# Nanobody variants against ribonuclease HII

The target was bacterial ribonuclease HII: MPLKICGIDEAGRGCLAGPVVSAAIIIDKDKIPSGVKDSKRLTEARRNEYYKILISEAVSYSVGIASHVEIDKINILRAAMLSMQRAFDGLSVKPDIAIIDGPTIPEGLNDVFGLKAISVIKGDDRVRVVSCASVIAKVYRDEIMLLLDEKYPRYGFKKHKGYATLEHKKNLMKYGLSEIHRKTFKF

The starting nanobody, numbered sequentially along its chain, was: QVQLVESGGGLVQAGGSLRLSCAASGRTSSLKLMGWFRQAQGKEREFVATIILSLGNTYYTNSVKGRFTISRDDATNTVYLQMNSLKPEDTAIYYCAAARSSSLLEMRYPDSYDYWGQGTQVTVSS

Predicted structure:
């Protein structure tokens, strides 16, 4: 039986509002779209196209979320780790190897029987299955921010997705914080 | 792997209230959405309300906004639909639905949901 390799990455650590979102994916190498490795350079439309392919072709995938309330409670680094743990825990198939973007392995993954967990700095550029996870995390989080824009239309979330753009800061000065802003972050 | 059990349906006069419950059991940590659909006799299953479980955000079809409230008990993995000011056109079988991971922009479509309850009848008499 071939080894099952899982990629894990997060999106939204640097945002002023909304959740941090991680994805975990197990996908056969021959099912990975060739262009997915350049995910940071993809247009939104191209990223959405790859997202649909990835969730269709995955052996298993899952998304983990840590809310803005959780971010404020435990800090952004720990919330990102929690979201990665939640993404991993939601897989319907157990991987043999997990490759996690960044310098740190979520604590709970070190104790999983039969799992080898490996962190890779800039893994979303270096490891194709981690690039796949980055696409899923980014698209899923963007969808959350589009839905939140419907509820909080004054901040421009559909465009800036919660990042600290000039538009976002200008609207914060005008309207104050919404319920979904990360209150422990500097604005 | 996930089982959904609805309760709380029944017969009520127009203007009345009912509260539906949906208890989720099994591998519930993988769930991202839970919501309610309804199907009137001779019609297609239609979206009523959904909640994003990790965030608590709620979404409703227009015809029920202001009358229905979806909520969640975090401790029991139970989702509720409080239905107030009921109208005869609310008469339907109400289904609980849940999704693991899917496009959130398609939450209003039945095909986006992985698990379904058996349904509970709500009848609103005039």
């Amino acid at each position: 039986m071939p080894l099952k390799i899982c990629g894990i990455d997060e999106a939204g650590r640097g945002c002023l509002a909304g959740p941090v979102v991680s994805a975990a994916i197990i996908i056969d190498k021959d099912k990975i779209p060739s262009g997915v490795k350049d995910s940071k350079r993809l247009t939104e439309a191209r990223r959405n196209e790859y997202y649909k392919i990835l969730i269709s072709e995955a052996v298993s995938y899952s998304v983990g979320i840590a809310s803005h309330v959780e971010i404020d409670k435990i800090n952004i680094l720990r919330a990102a780790m929690l979201s990665m743990q939640r993404a991993f825990d939601g897989l319907s198939v157990k991987p043999d190897i997990a490759i996690i973007d960044g310098p740190t392995i979520p604590e709970g993954l070190n104790d999983v029987f039969g799992l080898k967990a490996i962190s890779v700095i800039k893994g979303d550029d270096r490891v194709r299955v981690v690039s796949c996870a980055s696409v899923i995390a980014k698209v899923y989080r963007d969808e959350i921010m589009l839905l939140l824009d419907e509820k909080y239309p004054r901040y421009g979330f559909k465009k800036h997705k919660g990042y600290a753009t000039l538009e976002h800061k200008k609207n914060l000065m005008k309207y104050g914080l919404s319920e979904i802003h990360r209150k422990t972050f500097k604005f | 792997q996930v089982q959904l059990v609805e309760s709380g349906g029944g017969l009520v006069q127009a203007g009345g209230s009912l509260r539906l419950s949906c208890a989720a059991s099994g591998r519930t940590s993988s769930l991202k959405l839970m919501g309610w659909f309804r199907q009137a006799q001779g019609k297609e299953r239609e979206f009523v309300a959904t909640i994003i479980l990790s965030l608590g955000n709620t979404y409703y079809t227009n015809s029920v906004k202001g009358r229905f409230t979806i909520s969640r008990d975090d401790a029991t993995n139970t989702v509720y639909l409080q239905m107030n000011s009921l109208k005869p056109e609310d008469t339907a079988i109400y289904y609980c639905a849940a999704a693991r991971s899917s496009s959130l922009l398609e939450m209003r479509y039945p095909d986006s949901y992985d698990y379904w309850g058996q349904g509970t009848q709500v009848t609103v008499s005039s």

All structures and effects on binding reported here came from computation, not experiment.

## 1. Position 105

The first variant had isoleucine in place of Leu105, a CDR3 residue that packed against target Glu143, Leu146 and Leu147. Predicted affinity was lower than for the starting sequence, which remained the parent. No reliable pose emerged, but branching nearer the backbone may have fitted poorly in this loop arrangement.

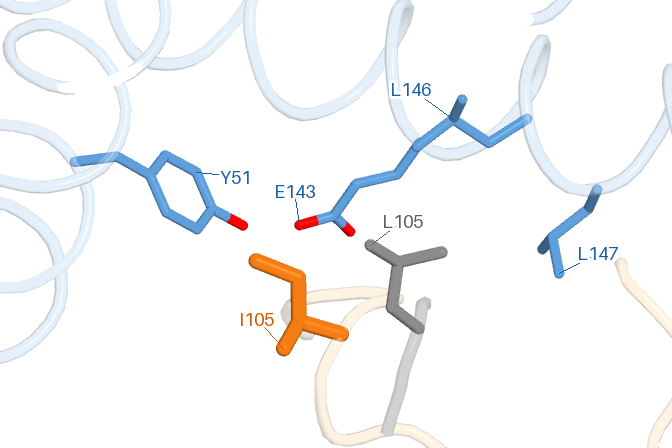
Isoleucine in place of Leu105 near target Glu143, Leu146 and Leu147, with the old side chain gray, the new one orange and target residues blue. Each close-up shows one of several predicted models, with close polar atoms joined by dashes; the text counts only contacts that most of the models share.

## 2. Position 100

Valine went in place of Arg100, a CDR3 residue that only grazed target Ser92. With this mutation, the nanobody was predicted to bind less tightly, and the parent sequence stayed. The variant could not be placed confidently, and arginine's marginal contact did not explain the loss.

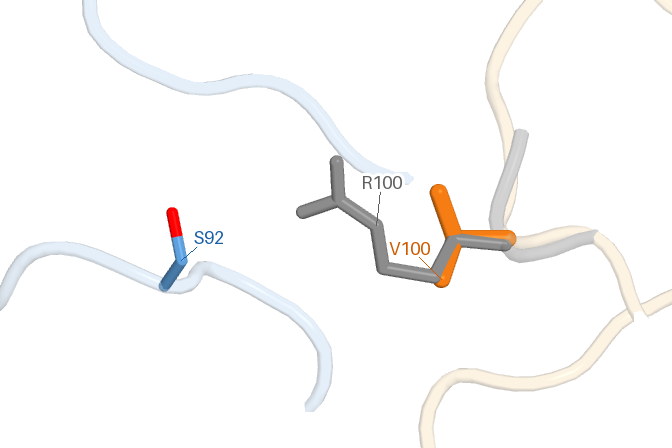
Valine in place of Arg100 near target Ser92, with the variant laid onto the earlier pose.

## 3. Position 101

Threonine went in place of Ser101, which lay against target Tyr61 and hydrogen-bonded to it through the CDR3 backbone. Modelled binding was better, and this variant became the parent sequence. Thr101 packed against both Tyr61 and Val63 on the target strand, probably helped by its extra methyl group. That seemed to outweigh losing the Tyr61 hydrogen bond and another from binder Arg27 to the target's Leu91 backbone.

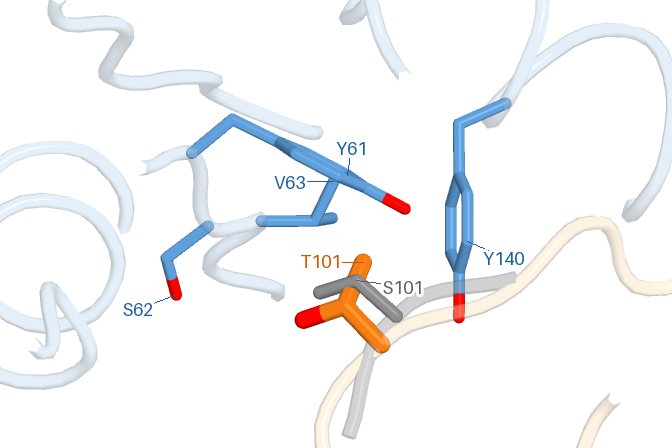
Threonine in place of Ser101 beside target Tyr61, Ser62 and Val63.

## 4. Position 105

Isoleucine in place of Leu105 was tried in the new parent, where the leucine touched target Glu143 and Leu146. It made the nanobody a far poorer predicted binder and was dropped. Again there was no trustworthy pose, so Thr101 had apparently not made the loop more accommodating.

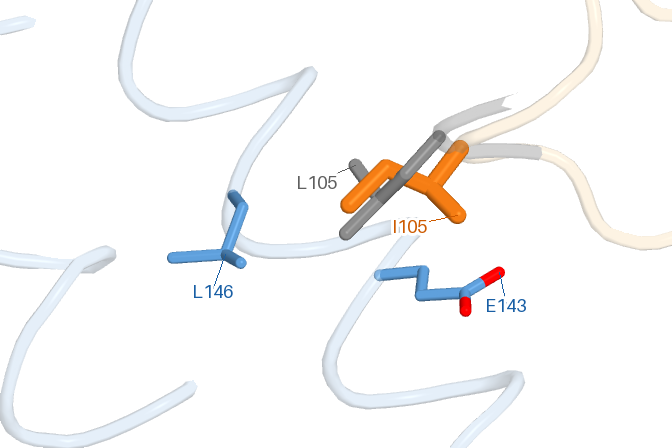
Isoleucine in place of Leu105 near target Glu143 and Leu146.

## 5. Position 57

In CDR2, valine went in place of Asn57, which scarcely reached target Leu148 and Lys151. Predicted binding improved greatly, and the mutation was kept.

Val57 packed against both residues, while binder Thr58 gained hydrogen bonds to target Lys151 and binder Tyr59 gained one to the target's Leu147 backbone. Binder Leu55 left target Ile65 and Ile144. Valine suited the leucine and the hydrocarbon stem of the lysine, and probably seated CDR2 so that its neighbors could bond to this helix.

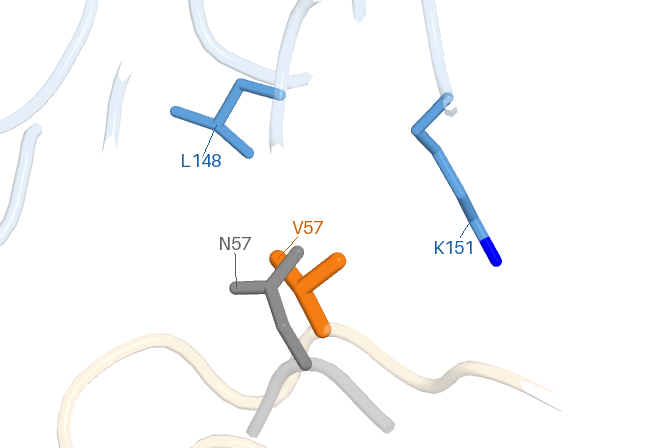
Valine in place of Asn57 beside target Leu148 and Lys151.

## 6. Position 105

The next variant again carried isoleucine in place of Leu105, which now touched target Glu143, Leu146 and Leu147. The result was a large loss of predicted affinity, leaving the parent sequence unchanged.

The nanobody shifted, with Ile105 against target Tyr51 and Glu143. CDR2 found other hydrophobic contacts, but binder Val57 and the Thr58 backbone let go of target Lys151. The CDR3 mutation seemed to have unseated the neighboring loop.

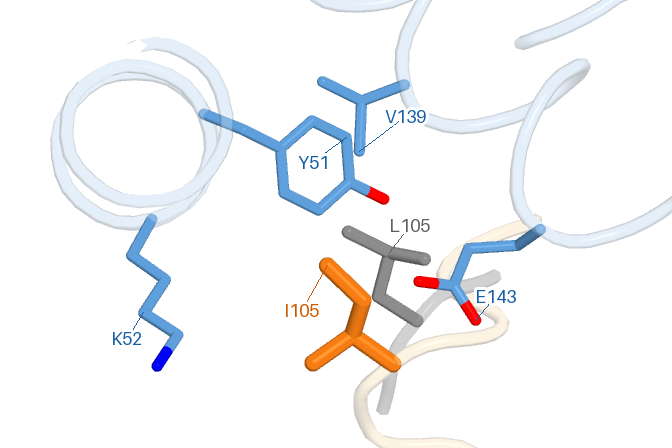
Isoleucine in place of Leu105 near target Tyr51 and Glu143, with the old binder laid onto the new pose.

## 7. Position 54

Alanine went in place of Ser54, a CDR2 residue resting on target Ile65. Computed affinity was higher than the parent's, and alanine was carried forward. It kept the Ile65 contact, although a hydrogen bond from the binder's Ser102 backbone to target Tyr51 disappeared. A methyl group probably suited that nonpolar neighbor better than a hydroxyl with no partner on the target.

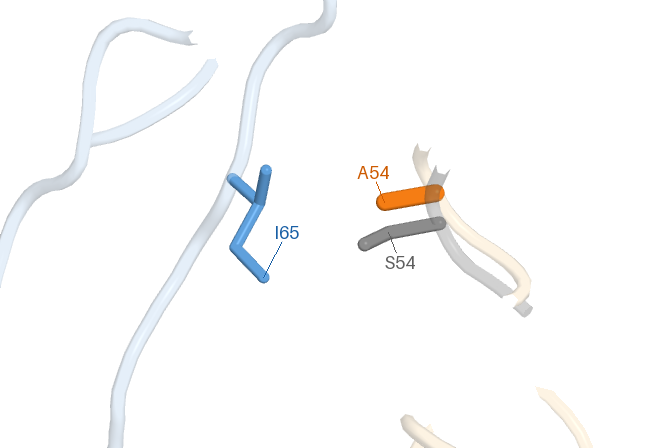
Alanine in place of Ser54 beside target Ile65.

## 8. Positions 57 and 107

This variant had tryptophan in place of both Val57, which contacted target Leu148 and Lys151, and Met107, a CDR3 residue lying on target Leu147. It was predicted to bind much less tightly, and neither mutation was kept.

Trp57 packed against target Ile144 and Leu148, Trp107 hardly reached Leu147, and binder Thr58 lost its hydrogen bonds to target Lys151. The large rings may have crowded the helix, though their separate effects were unknown.

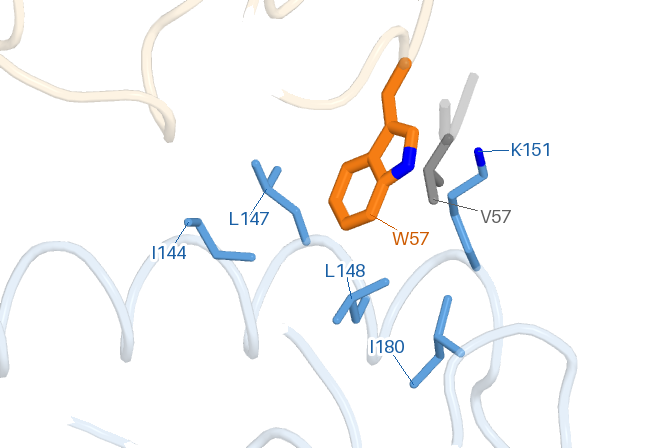
Tryptophan in place of Val57 near target Ile144, Leu148 and Lys151.

## 9. Positions 32, 104 and 105

Three mutations came together: asparagine in place of Lys32, lysine in place of Leu104, and isoleucine in place of Leu105. In CDR1, Lys32 had packed against target Val63 and hydrogen-bonded to its backbone. Leu104 had covered target Tyr140, Ile144 and Leu147, with a backbone hydrogen bond to Glu143, while Leu105 touched Glu143, Leu146 and Leu147. Modelled binding was better, and this variant became the parent sequence.

CDR3 rearranged: Lys104 moved to target Ile55, and Ile105 took over the patch formed by Tyr140, Glu143, Ile144 and Leu147. Binder Thr101 and Ser102 gained hydrogen bonds along the target strand from Tyr61 to Val63, although Ser103 lost its bond to target Glu143. Binder Asn32 bonded to target Tyr140. Isoleucine was perhaps tolerated now because it occupied a different site, but this variant alone could not assign credit.

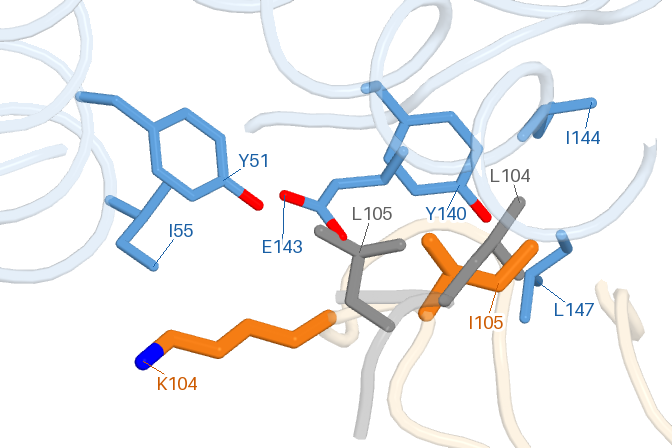
Lysine in place of Leu104 and isoleucine in place of Leu105 near target Ile55, Tyr140 and Ile144, with the old binder laid onto the new pose.

## 10. Position 104

Leucine went back in place of Lys104, which packed against target Ile55. The reversion gave a poorer predicted binder, so lysine stayed.

Leu104 reclaimed the patch around target Tyr140 and Ile144, and binder Thr101 and Ser102 lost hydrogen bonds to the strand. Lysine therefore mattered in this background, probably because a charged residue stayed out of that largely hydrophobic patch and let the loop lie along the strand.

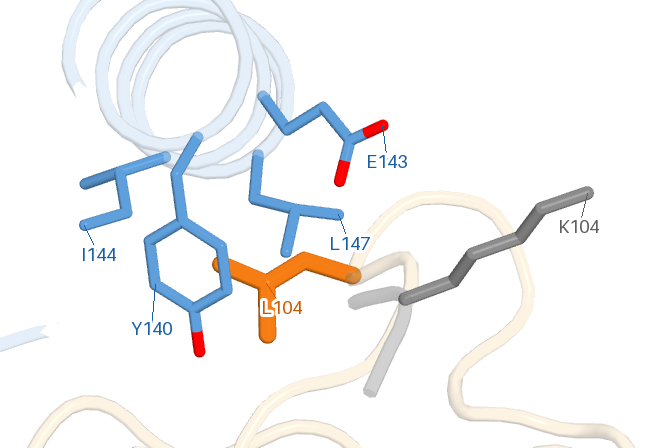
Leucine in place of Lys104 near target Tyr140, Ile144 and Leu147, with the old binder laid onto the new pose.

## 11. Positions 32 and 107

Alanine went in place of Asn32, which hydrogen-bonded to target Tyr140, and isoleucine in place of Met107, which lay on target Leu147. Predicted binding improved, and both mutations entered the parent sequence.

Ala32 only brushed Tyr140, suggesting that the hydrogen bond was dispensable. Ile107 kept the Leu147 contact, while binder Ile105 gave it up. Binder Thr101 added a hydrogen bond to the target's Val63 backbone, and binder Ser102 packed against target Ser62. A closer fit to the strand might explain the gain, which could not be traced to either mutation alone.

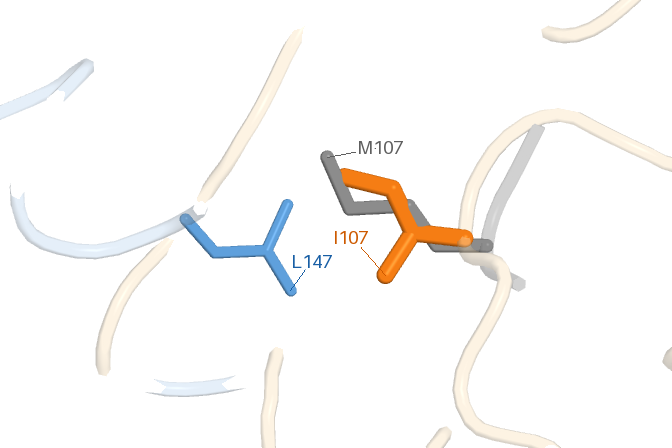
Isoleucine in place of Met107 beside target Leu147.

## 12. Positions 54 and 59

This variant had isoleucine in place of Ala54, which touched target Ile65, and glutamine in place of Tyr59, which packed against target Leu147 and hydrogen-bonded to its backbone. Predicted affinity fell sharply, and the pair was discarded.

Both new residues kept those contacts, but binder Leu55 slid from target Leu148 to Ile65 and Ile144, and binder Val57 and the Thr58 backbone released target Lys151. Either added bulk at 54 or the missing ring at 59 could have displaced CDR2.

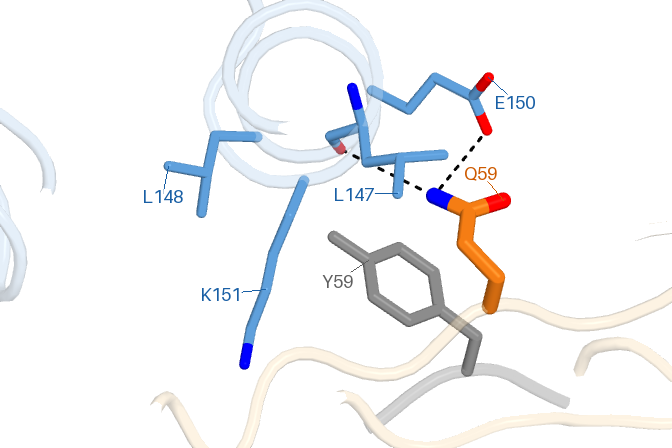
Glutamine in place of Tyr59 near target Leu147 and Lys151.

## 13. Position 105

Leucine went back in place of Ile105, which contacted target Tyr140, Glu143 and Ile144. Computed affinity was similar, and the parent sequence stood. Leu105 covered the same residues plus target Leu147. With Lys104 present, the patch seemed to accept either isomer, so isoleucine itself probably had not driven the gain in variant 9.

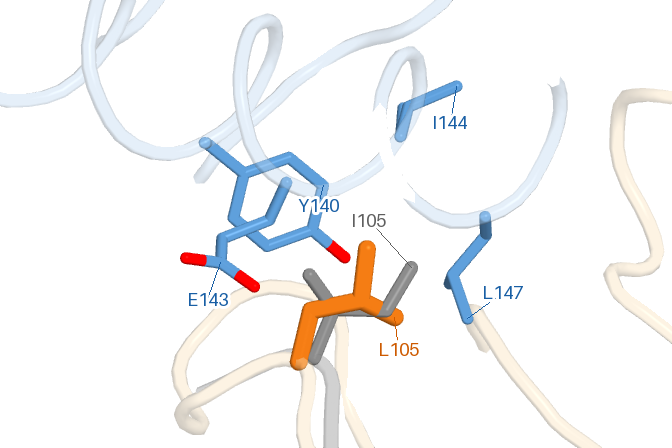
Leucine in place of Ile105 beside target Tyr140, Glu143, Ile144 and Leu147.

## 14. Position 57

Glutamine went in place of Val57, which packed against target Leu148 and Lys151. The nanobody was predicted to bind about as tightly, and valine was retained.

Gln57 packed against Leu148 and hydrogen-bonded to Lys151, perhaps offsetting contacts lost at binder Leu55, Thr101 and Ser102. Engaging both target residues, which the shorter asparagine had hardly done, seemed more important than being strictly nonpolar.

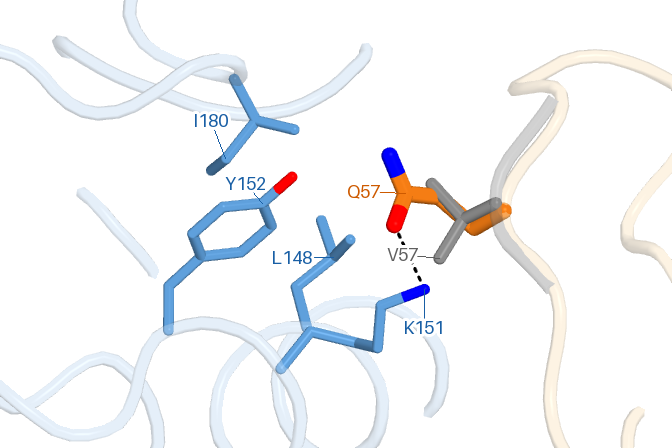
Glutamine in place of Val57 beside target Leu148 and Lys151.

## 15. Position 102

Leucine went in place of Ser102, a CDR3 residue that touched target Ser62 and made a backbone hydrogen bond to Tyr61. Modelled binding was far worse, and serine stayed.

The pose shifted as Leu102 moved onto target Tyr140, Ile144 and Leu147, and binder Thr101 lost its hydrogen bonds to the strand. As at 104, a hydrophobic side chain seemed to pull the loop toward the helical patch at the strand's expense.

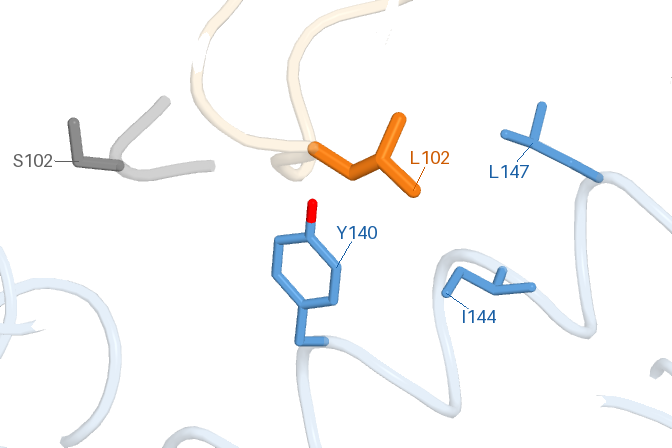
Leucine in place of Ser102 near target Tyr140, Ile144 and Leu147, with the old binder laid onto the new pose.

## 16. Positions 27, 52 and 55

This variant had glutamine in place of Arg27 in CDR1, with arginine in place of Ile52 and tyrosine in place of Leu55 in CDR2. Arg27 had hydrogen-bonded to the target's Asp89 backbone, Ile52 had grazed target Leu147, and Leu55 had packed against target Pro19, Ser67 and Leu148. The nanobody became a much poorer predicted binder, and all three were dropped. With no dependable pose, crowding from the larger CDR2 side chains was only a possibility, and no single mutation could be blamed.

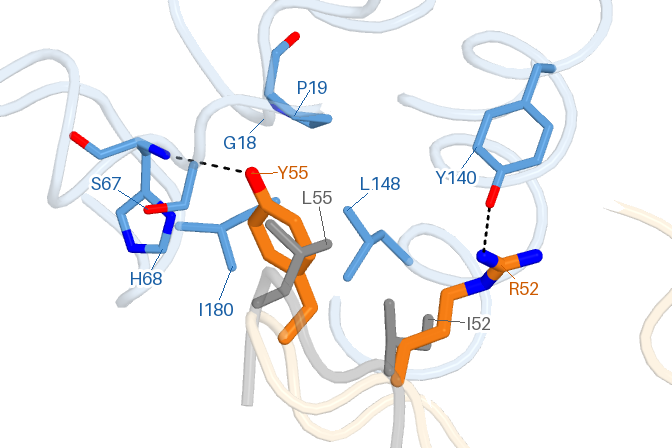
Tyrosine in place of Leu55 and arginine in place of Ile52 near target Pro19, Ser67 and Leu148.

## 17. Positions 101 and 102

Asparagine went in place of Thr101, which hydrogen-bonded to target Ser62 and Val63 and packed against the latter. Valine went in place of Ser102, which contacted target Tyr61 and Ser62. Predicted binding declined, and the parent sequence was retained.

In a shifted pose, Asn101 bonded to target Tyr61, Val102 moved onto target Tyr140, Glu143 and Ile144, and binder Lys104 left target Tyr51 and Ile55. This resembled the diversion seen with Leu102, although asparagine may also have contributed.

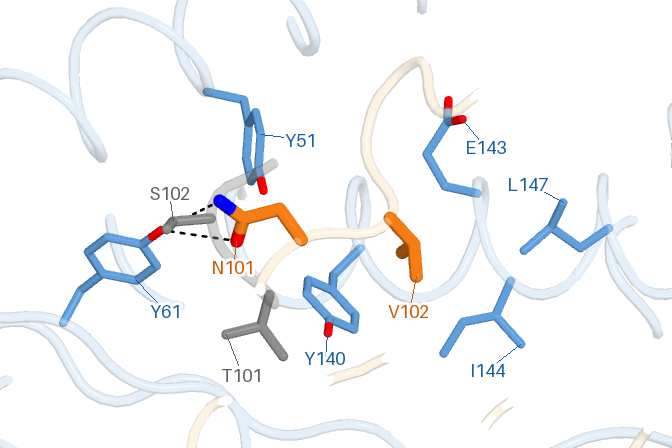
Asparagine in place of Thr101 and valine in place of Ser102 near target Tyr61, Tyr140 and Ile144, with the old binder laid onto the new pose.

## What the predictions favored

The best design was variant 11, with a confidently modelled interface and far better predicted binding than the start. It carried the new residues Ala32, Ala54, Val57, Thr101, Lys104, Ile105 and Ile107: QVQLVESGGGLVQAGGSLRLSCAASGRTSSLALMGWFRQAQGKEREFVATIILALGVTYYTNSVKGRFTISRDDATNTVYLQMNSLKPEDTAIYYCAAARTSSKIEIRYPDSYDYWGQGTQVTVSS

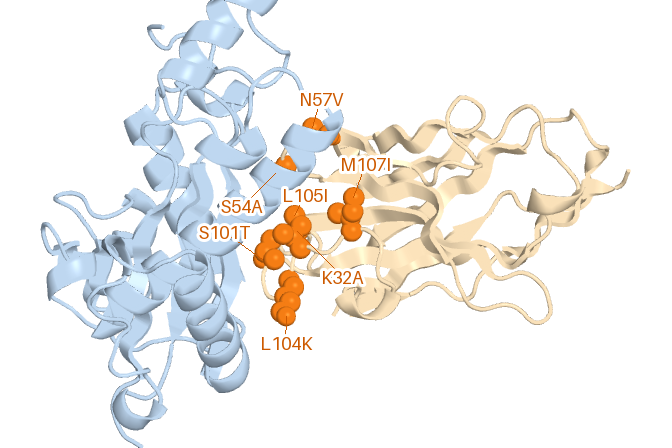
The final complex, with the target pale blue, the binder pale orange and side chains that differ from the start as orange spheres.

In CDR3, the predictions favored small polar residues, Thr101 and Ser102, hydrogen-bonded along the target strand from Tyr61 to Val63. They preferred lysine to leucine at 104, beside target Tyr51 and Ile55, leaving isoleucine or leucine at 105 to cover target Tyr140, Glu143 and Ile144. Binder Ile107 lay on target Leu147, and binder Arg108 formed a salt bridge with target Glu150, though 108 was never varied.

In CDR2, they favored alanine at 54 against target Ile65, and valine or glutamine at 57 against target Leu148 and Lys151. Binder Leu55, Thr58 and Tyr59 completed that contact surface.

The predictions disfavored hydrophobic residues at 102, leucine at 104 (especially beside Ile105), and valine at 100. Combinations that added bulk to CDR2 also fared badly, and new hydrophobic contacts did not compensate when the binder lost its hold on the target strand or on Lys151.